The target is a MarR family transcriptional regulator from Fulvivirgaceae, or possibly one domain of it.

Target sequence: MLYSIRDVYRIKNIDIEPNWHFVFLILKDHKTRTMSEMAEAFQLSQPAVVKIINKMKKRGYIDIVQDGHDNRKRQLRLSKKAVDLLPMFETIWSAGQLSIRQMLQDNEQFLAELESLEQQLQHKSFNERILTNLKCQEK

Starting binder: SEKKKEVIELLNQTRKVARKKGKDSKENKKISKILSAIAKILKDENISDEMLDFLEDMLIFILEEILKN

This is the structural model for those sequences.
Amino acid sequence: MLYSIRDVYRIKNIDIEPNWHFVFLILKDHKTRTMSEMAEAFQLSQPAVVKIINKMKKRGYIDIVQDGHDNRKRQLRLSKKAVDLLPMFETIWSAGQLSIRQMLQDNEQFLAELESLEQQLQHKSFNERILTNLKCQEK
Amino acid sequence: SEKKKEVIELLNQTRKVARKKGKDSKENKKISKILSAIAKILKDENISDEMLDFLEDMLIFILEEILKN
């Protein structure tokens, strides 16, 4: 059963992961960032950002621009591959964003009913309700 | 599982960003309710990897919405 944007990527033979989404967006339009700048923007630790960037680089989506021998000034940018594919990714992401908005707008009442259902189950479990109703159905 | 830990970390990240953006609008109340519902679902010890993938998607798109505003 298909549940996620990972399934859309698989169907379309796209080799990116959902958590790379913001890296593409923060580097869009020829922008560069350091690891530290990305960690701050994403509210992530630097090791978490490094892990994501290393995967993206291995798949050819990120270039590292090194300013001489000073590793502290390493700048990250989208590769040509990433720039060329970004319009297709953004089309999929726009469809995903719309889908989530529709679900959340259409489900405001559902979220309230889900809270009510949880309270009812805490008060009397579903198996107890089945057994009670089964007994009432006996003549 | 490692996937469940990653999704919990994403939830915590989303909560931190939401707190930095302030709490003054109806959208922020809706977002807080949604994040609380996701937190409850993540407490299920038997949550499937497919549900974890879907929750990851929700959190990423919610985080995009927060950061865009």

All structures and binding outcomes here come from computation, and none from experiment.

## Trial 1: Ile60Phe

Ile60Phe, in the binder's third helix, comes out level with the starting design in the prediction. Isoleucine rests against the target's Pro18 and His21, while phenylalanine keeps Pro18 and exchanges His21 for Asn19 and Phe22. The larger side chain seems to trade one patch for another of similar value. The starting design remains the parent sequence, on which the next mutation is made.

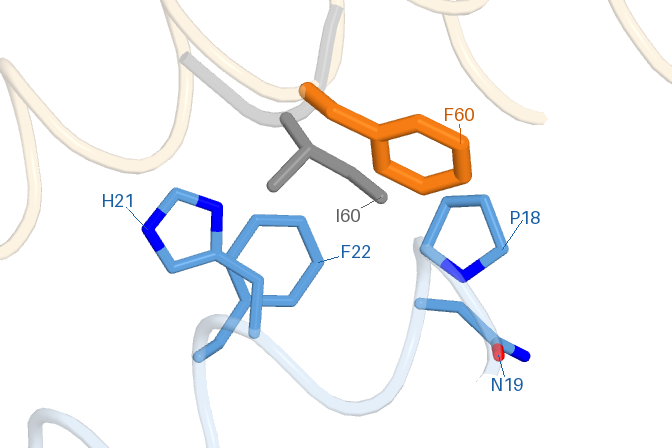
Ile60Phe, with the old side chain in gray, the new one in orange, and the target's Pro18, Asn19, His21 and Phe22 in blue. Dashes in these pictures mark polar contacts in a single prediction; the discussion ignores those that don't recur across predictions.

## Trial 2: Glu65Arg

Reversing a third-helix charge with Glu65Arg leaves the prediction about the same. Glutamate only grazes the target's Gln97 and Arg101, and arginine brings a positive charge near that same Arg101. Any repulsion appears to cost little at so loose a contact. The mutation is not kept.

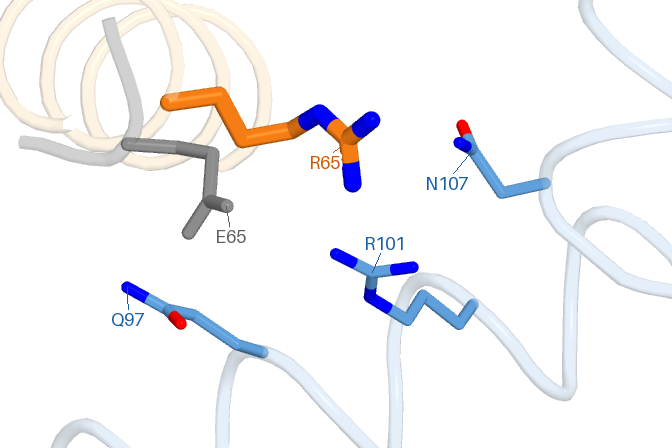
Glu65Arg beside the target's Gln97, Arg101 and Asn107.

## Trial 3: Gln13Ile and Glu50Asp

Gln13Ile in the first helix and Glu50Asp in the third together tie with the parent sequence, which stays. Isoleucine still touches the target's Leu44 but gives up glutamine's packing and backbone hydrogen bond with Phe42. The shorter Asp50 loses the target's Tyr3, and the salt bridge from binder Lys20 to target Glu40 also goes. The contacts do not explain why these losses are tolerated.

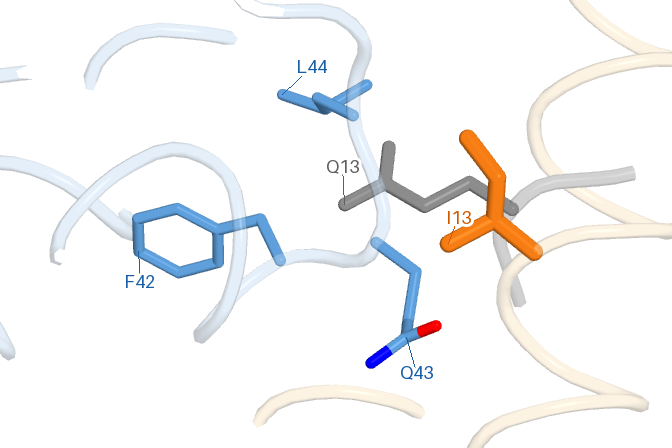
Gln13Ile with the target's Phe42, Gln43 and Leu44.

## Trial 4: Glu50Asn and Glu65Asn

With Glu50Asn and Glu65Asn, both in the third helix, the design comes out neither ahead nor behind. Asn50 lies against the target's Tyr3 as glutamate does, suggesting that this contact needs no charge. Asn65 turns a glancing contact with the target's Gln97 into a hydrogen bond, without evident benefit. Neither mutation carries forward.

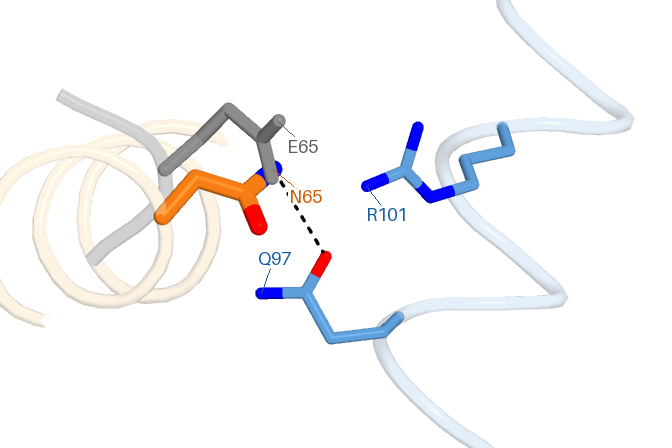
Glu65Asn near the target's Gln97 and Arg101.

## Trial 5: Glu27Ile and Glu64Gln

The prediction hardly moves for Glu27Ile in the second helix paired with Glu64Gln in the third. Position 27 has no lasting target contact in either form. Gln64 preserves both the hydrogen bond to the target's His21 and the packing against Leu25, so a neutral amide can apparently stand in for the acid. The parent sequence is unchanged.

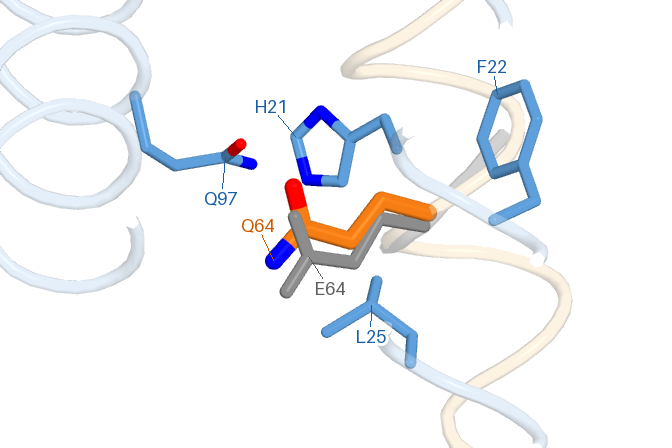
Glu64Gln among the target's His21, Phe22, Leu25 and Gln97.

## Trial 6: Leu63Met and Lys68Phe

Leu63Met and Lys68Phe, toward the end of the third helix, come out ahead in the prediction. Methionine meets the target's Phe22 just as leucine does. Lys68 has no stable partner, whereas Phe68 settles against the target's Phe22, Leu25 and Ile26. Elsewhere, binder Met58 gains packing with target Ile100, and binder Glu64 with target His21.

Covering a hydrophobic patch with an aromatic ring is a plausible source of the gain, although this trial cannot separate the two mutations. Both enter the parent sequence.

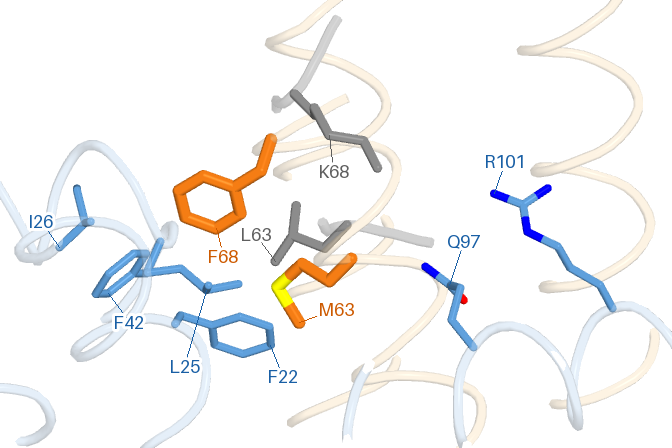
Lys68Phe and Leu63Met with target residues including Phe22, Leu25, Ile26 and Phe42.

## Trial 7: Lys16Arg

In the first helix, Lys16Arg puts the design ahead of the parent sequence in the prediction. Both side chains lie against the target's Gln43, but arginine also forms a hydrogen bond to its backbone. Since the charge is unchanged, the benefit probably comes from the reach and extra donors of the guanidinium group. Arg16 is kept.

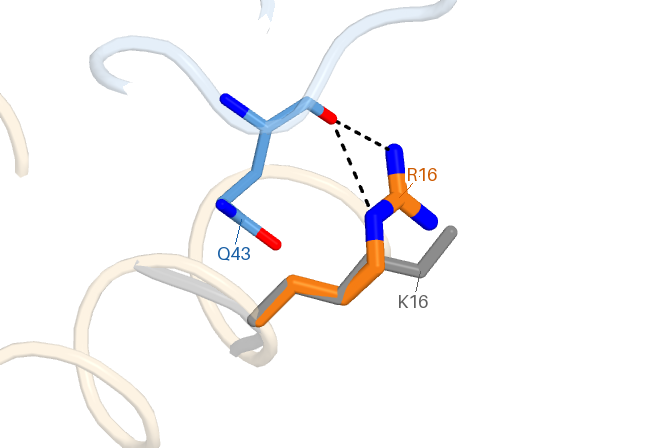
Lys16Arg beside the target's Gln43, with the old binder superimposed on the new pose.

## Trial 8: Leu10Lys

Leu10Lys, also in the first helix, finishes even with the parent sequence and is set aside. Leucine makes no consistent target contact, and lysine merely brushes the target's Asn19. Meanwhile, the target's Arg6 loses both a salt bridge with binder Glu56 and a close approach by the like-charged binder Lys3, changes that may offset each other.

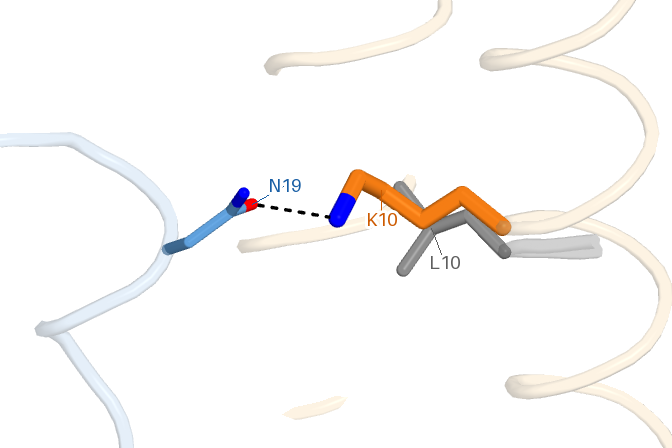
Leu10Lys near the target's Asn19.

## Trial 9: Val17Gln and Asp57Phe

Combining Val17Gln in the first helix with Asp57Phe in the third leaves the design far behind in the prediction. Gln17 keeps valine's contact with the target's Gln43, loses Phe42 and bonds to the backbone of Ala41. Asp57 sits against the target's Ser4 and Ile5 and forms a hydrogen bond to the Ile5 backbone. Phenylalanine cannot make that bond and instead contacts the target's Ile5, Gly96 and Ile100.

The binder shifts on the target, perhaps to accommodate the ring, though either mutation could be responsible. Both are dropped.

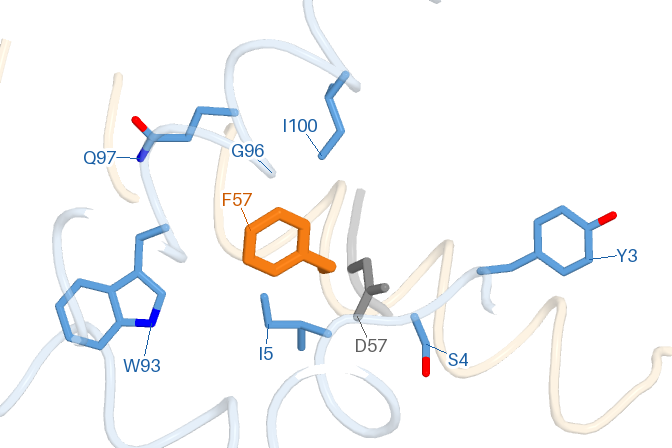
Asp57Phe amid target residues including Ser4, Ile5, Gly96 and Ile100.

## Trial 10: Ala37Lys

The second-helix mutation Ala37Lys comes out ahead in the prediction and joins the parent sequence. Alanine has no persistent contact here, while the longer lysine just reaches the target's Leu111 and Leu114. Binder Asp53 gains contact with target Ser4, but binder Phe61 loses packing with target Ile5 and a backbone hydrogen bond to Gln97. These mixed changes offer no clear explanation.

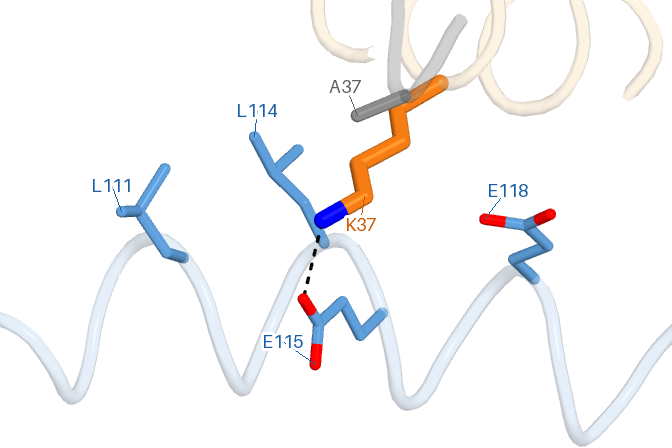
Ala37Lys with the target's Leu111, Leu114, Glu115 and Glu118.

## Trial 11: Gln13Leu

Gln13Leu, in the first helix, falls far behind in the prediction and is discarded. Leucine touches the target's Phe42 and Leu44 but cannot supply glutamine's hydrogen bond to the Phe42 backbone. Binder Val17, Lys20 and Asp53 also lose their packing with target Gln43, Glu40 and Ser4, respectively.

The missing bond is unlikely to be the whole reason, because isoleucine also lacks it in trial 3, where the pair of mutations ties. Side-chain shape or the different surrounding sequence may matter too.

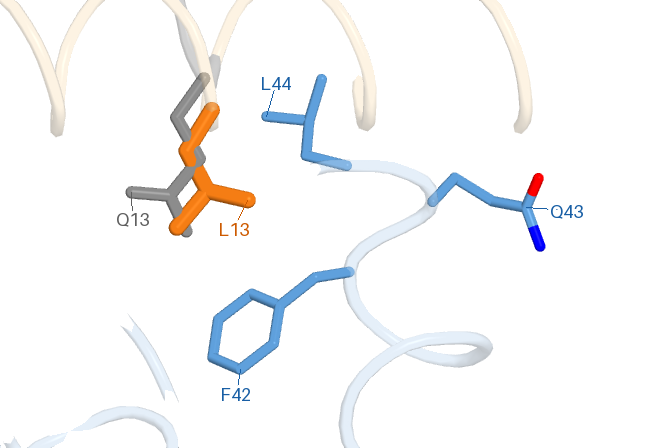
Gln13Leu beside the target's Phe42, Gln43 and Leu44.

## Trial 12: Gln13Val and Phe68Ile

A design with Gln13Val in the first helix and Phe68Ile in the third comes out far behind in the prediction. Valine retains the target's Leu44 but loses the bond to the Phe42 backbone. Ile68, though hydrophobic, does not maintain the ring's contacts with the target's Phe22, Leu25 and Ile26. Two sites lose interactions at once, so the cost cannot be assigned to either. The parent sequence stands.

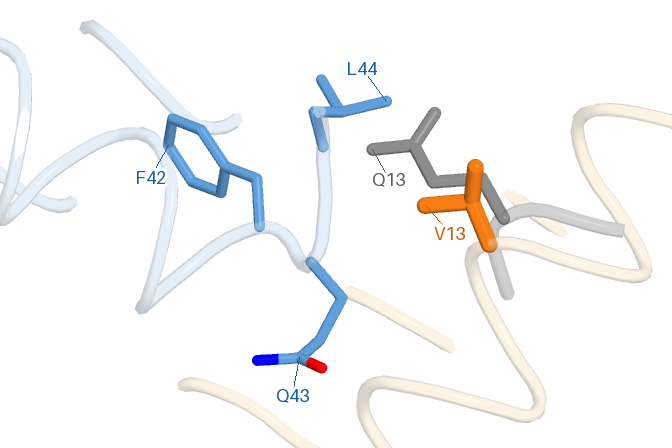
Gln13Val with the target's Phe42, Gln43 and Leu44.

## Trial 13: Ala18Leu

Ala18Leu, in the first helix, makes no appreciable difference to the prediction. Neither residue engages the target, so the added hydrophobic surface presumably has nothing there to cover. Alanine stays.

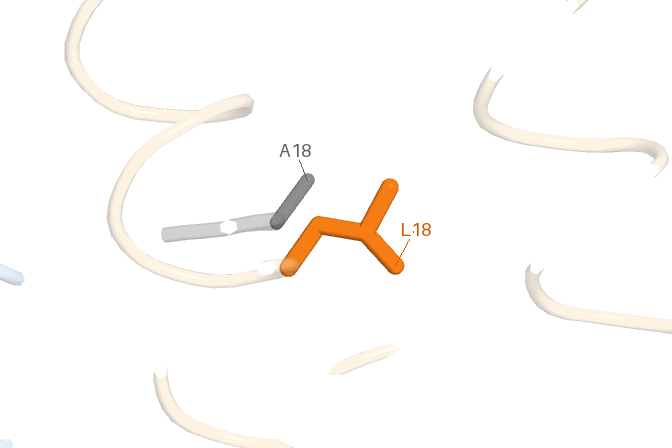
Ala18Leu, with no target residue near enough to be drawn.

## Trial 14: Asp57Ser

With Asp57Ser in the third helix, the design moves ahead in the prediction. Serine preserves the hydrogen bond to the target's Ile5 backbone, while its packing moves from Ser4 and Ile5 to Tyr3. Binder Phe54 and Glu56 gain packing with target Leu2 and Arg6, respectively, and binder Lys30 bonds to the backbone of target Leu104.

A small hydroxyl may satisfy the Ile5 backbone without the cost of partly burying a charge. Ser57 is carried forward.

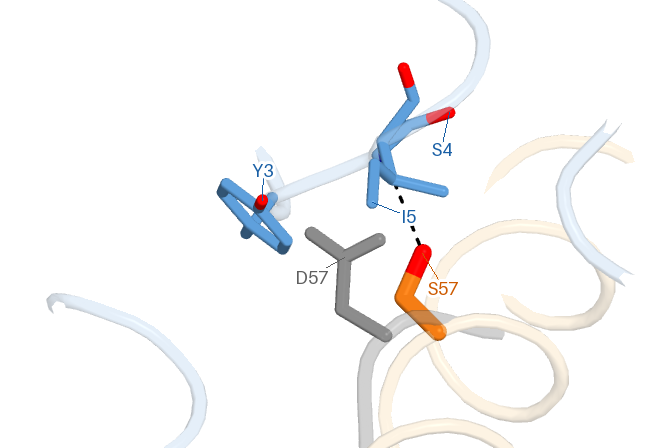
Asp57Ser alongside the target's Tyr3, Ser4 and Ile5.

## Trial 15: Lys30Arg and Lys37Ala

Lys30Arg and Lys37Ala, both in the second helix, come out level in the prediction. Arg30 keeps the bond to the target's Leu104 backbone but loses lysine's other contacts with Leu104 and Asn107. In the current parent sequence, Lys37 lies against the target's Leu111 and forms a salt bridge with Glu115, whereas alanine retains only Leu111.

Undoing the mutation from trial 10 thus shows no net cost alongside Arg30, which the contacts leave unexplained. Both lysines remain.

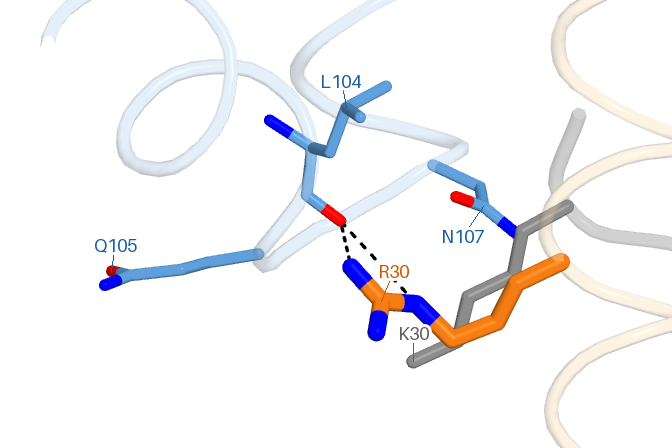
Lys30Arg near the target's Leu104, Gln105 and Asn107.

## Trial 16: Phe68Glu

Phe68Glu, at the end of the third helix, comes out behind in the prediction. Glutamate leaves the target's Phe22, Leu25 and Ile26 for a hydrogen bond to Gln97 and a salt bridge with Arg101. These polar contacts apparently do not make up for uncovering the hydrophobic patch. Because position 68 changes alone, this trial supports a contribution from the ring itself, and Phe68 is retained.

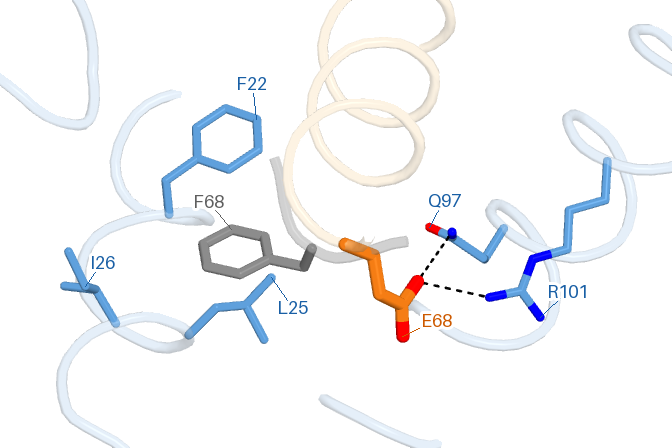
Phe68Glu with the target's Phe22, Leu25, Ile26, Gln97 and Arg101.

## The final design and what the predictions favor

The best design is the one from trial 14. It carries Lys16Arg, Ala37Lys, Asp57Ser, Leu63Met and Lys68Phe, comes out far ahead of the start in the prediction, and has a confidently modelled interface.

Final binder: SEKKKEVIELLNQTRRVARKKGKDSKENKKISKILSKIAKILKDENISDEMLDFLESMLIFIMEEILFN

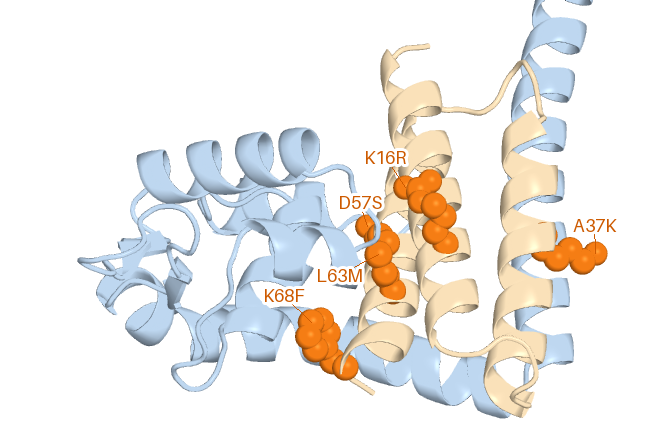
The final complex, with the target in pale blue, the binder in pale orange, and side chains that differ from the start as orange spheres.

The predictions favor a largely hydrophobic face on the binder's third helix. Ile60, Met63, Leu67 and Phe68 surround the target's Phe22, with phenylalanine the best residue tried at 68. Binder Phe61, never varied, contacts a broad patch including the target's Trp93 and Ile100.

Beside exposed target backbone, they favor hydrogen-bonding side chains: a small, neutral serine at binder position 57, arginine at 16, and glutamine as the safest choice at 13. Position 64 bonds to the target's His21 as either acid or amide. Lysine at 37 is favored with less certainty, while positions 10, 18, 27, 50, 60 and 65 tolerate the substitutions tried.

The predictions argue against leucine at 13 and glutamate at 68, and against the pairs Val17Gln with Asp57Phe and Gln13Val with Phe68Ile.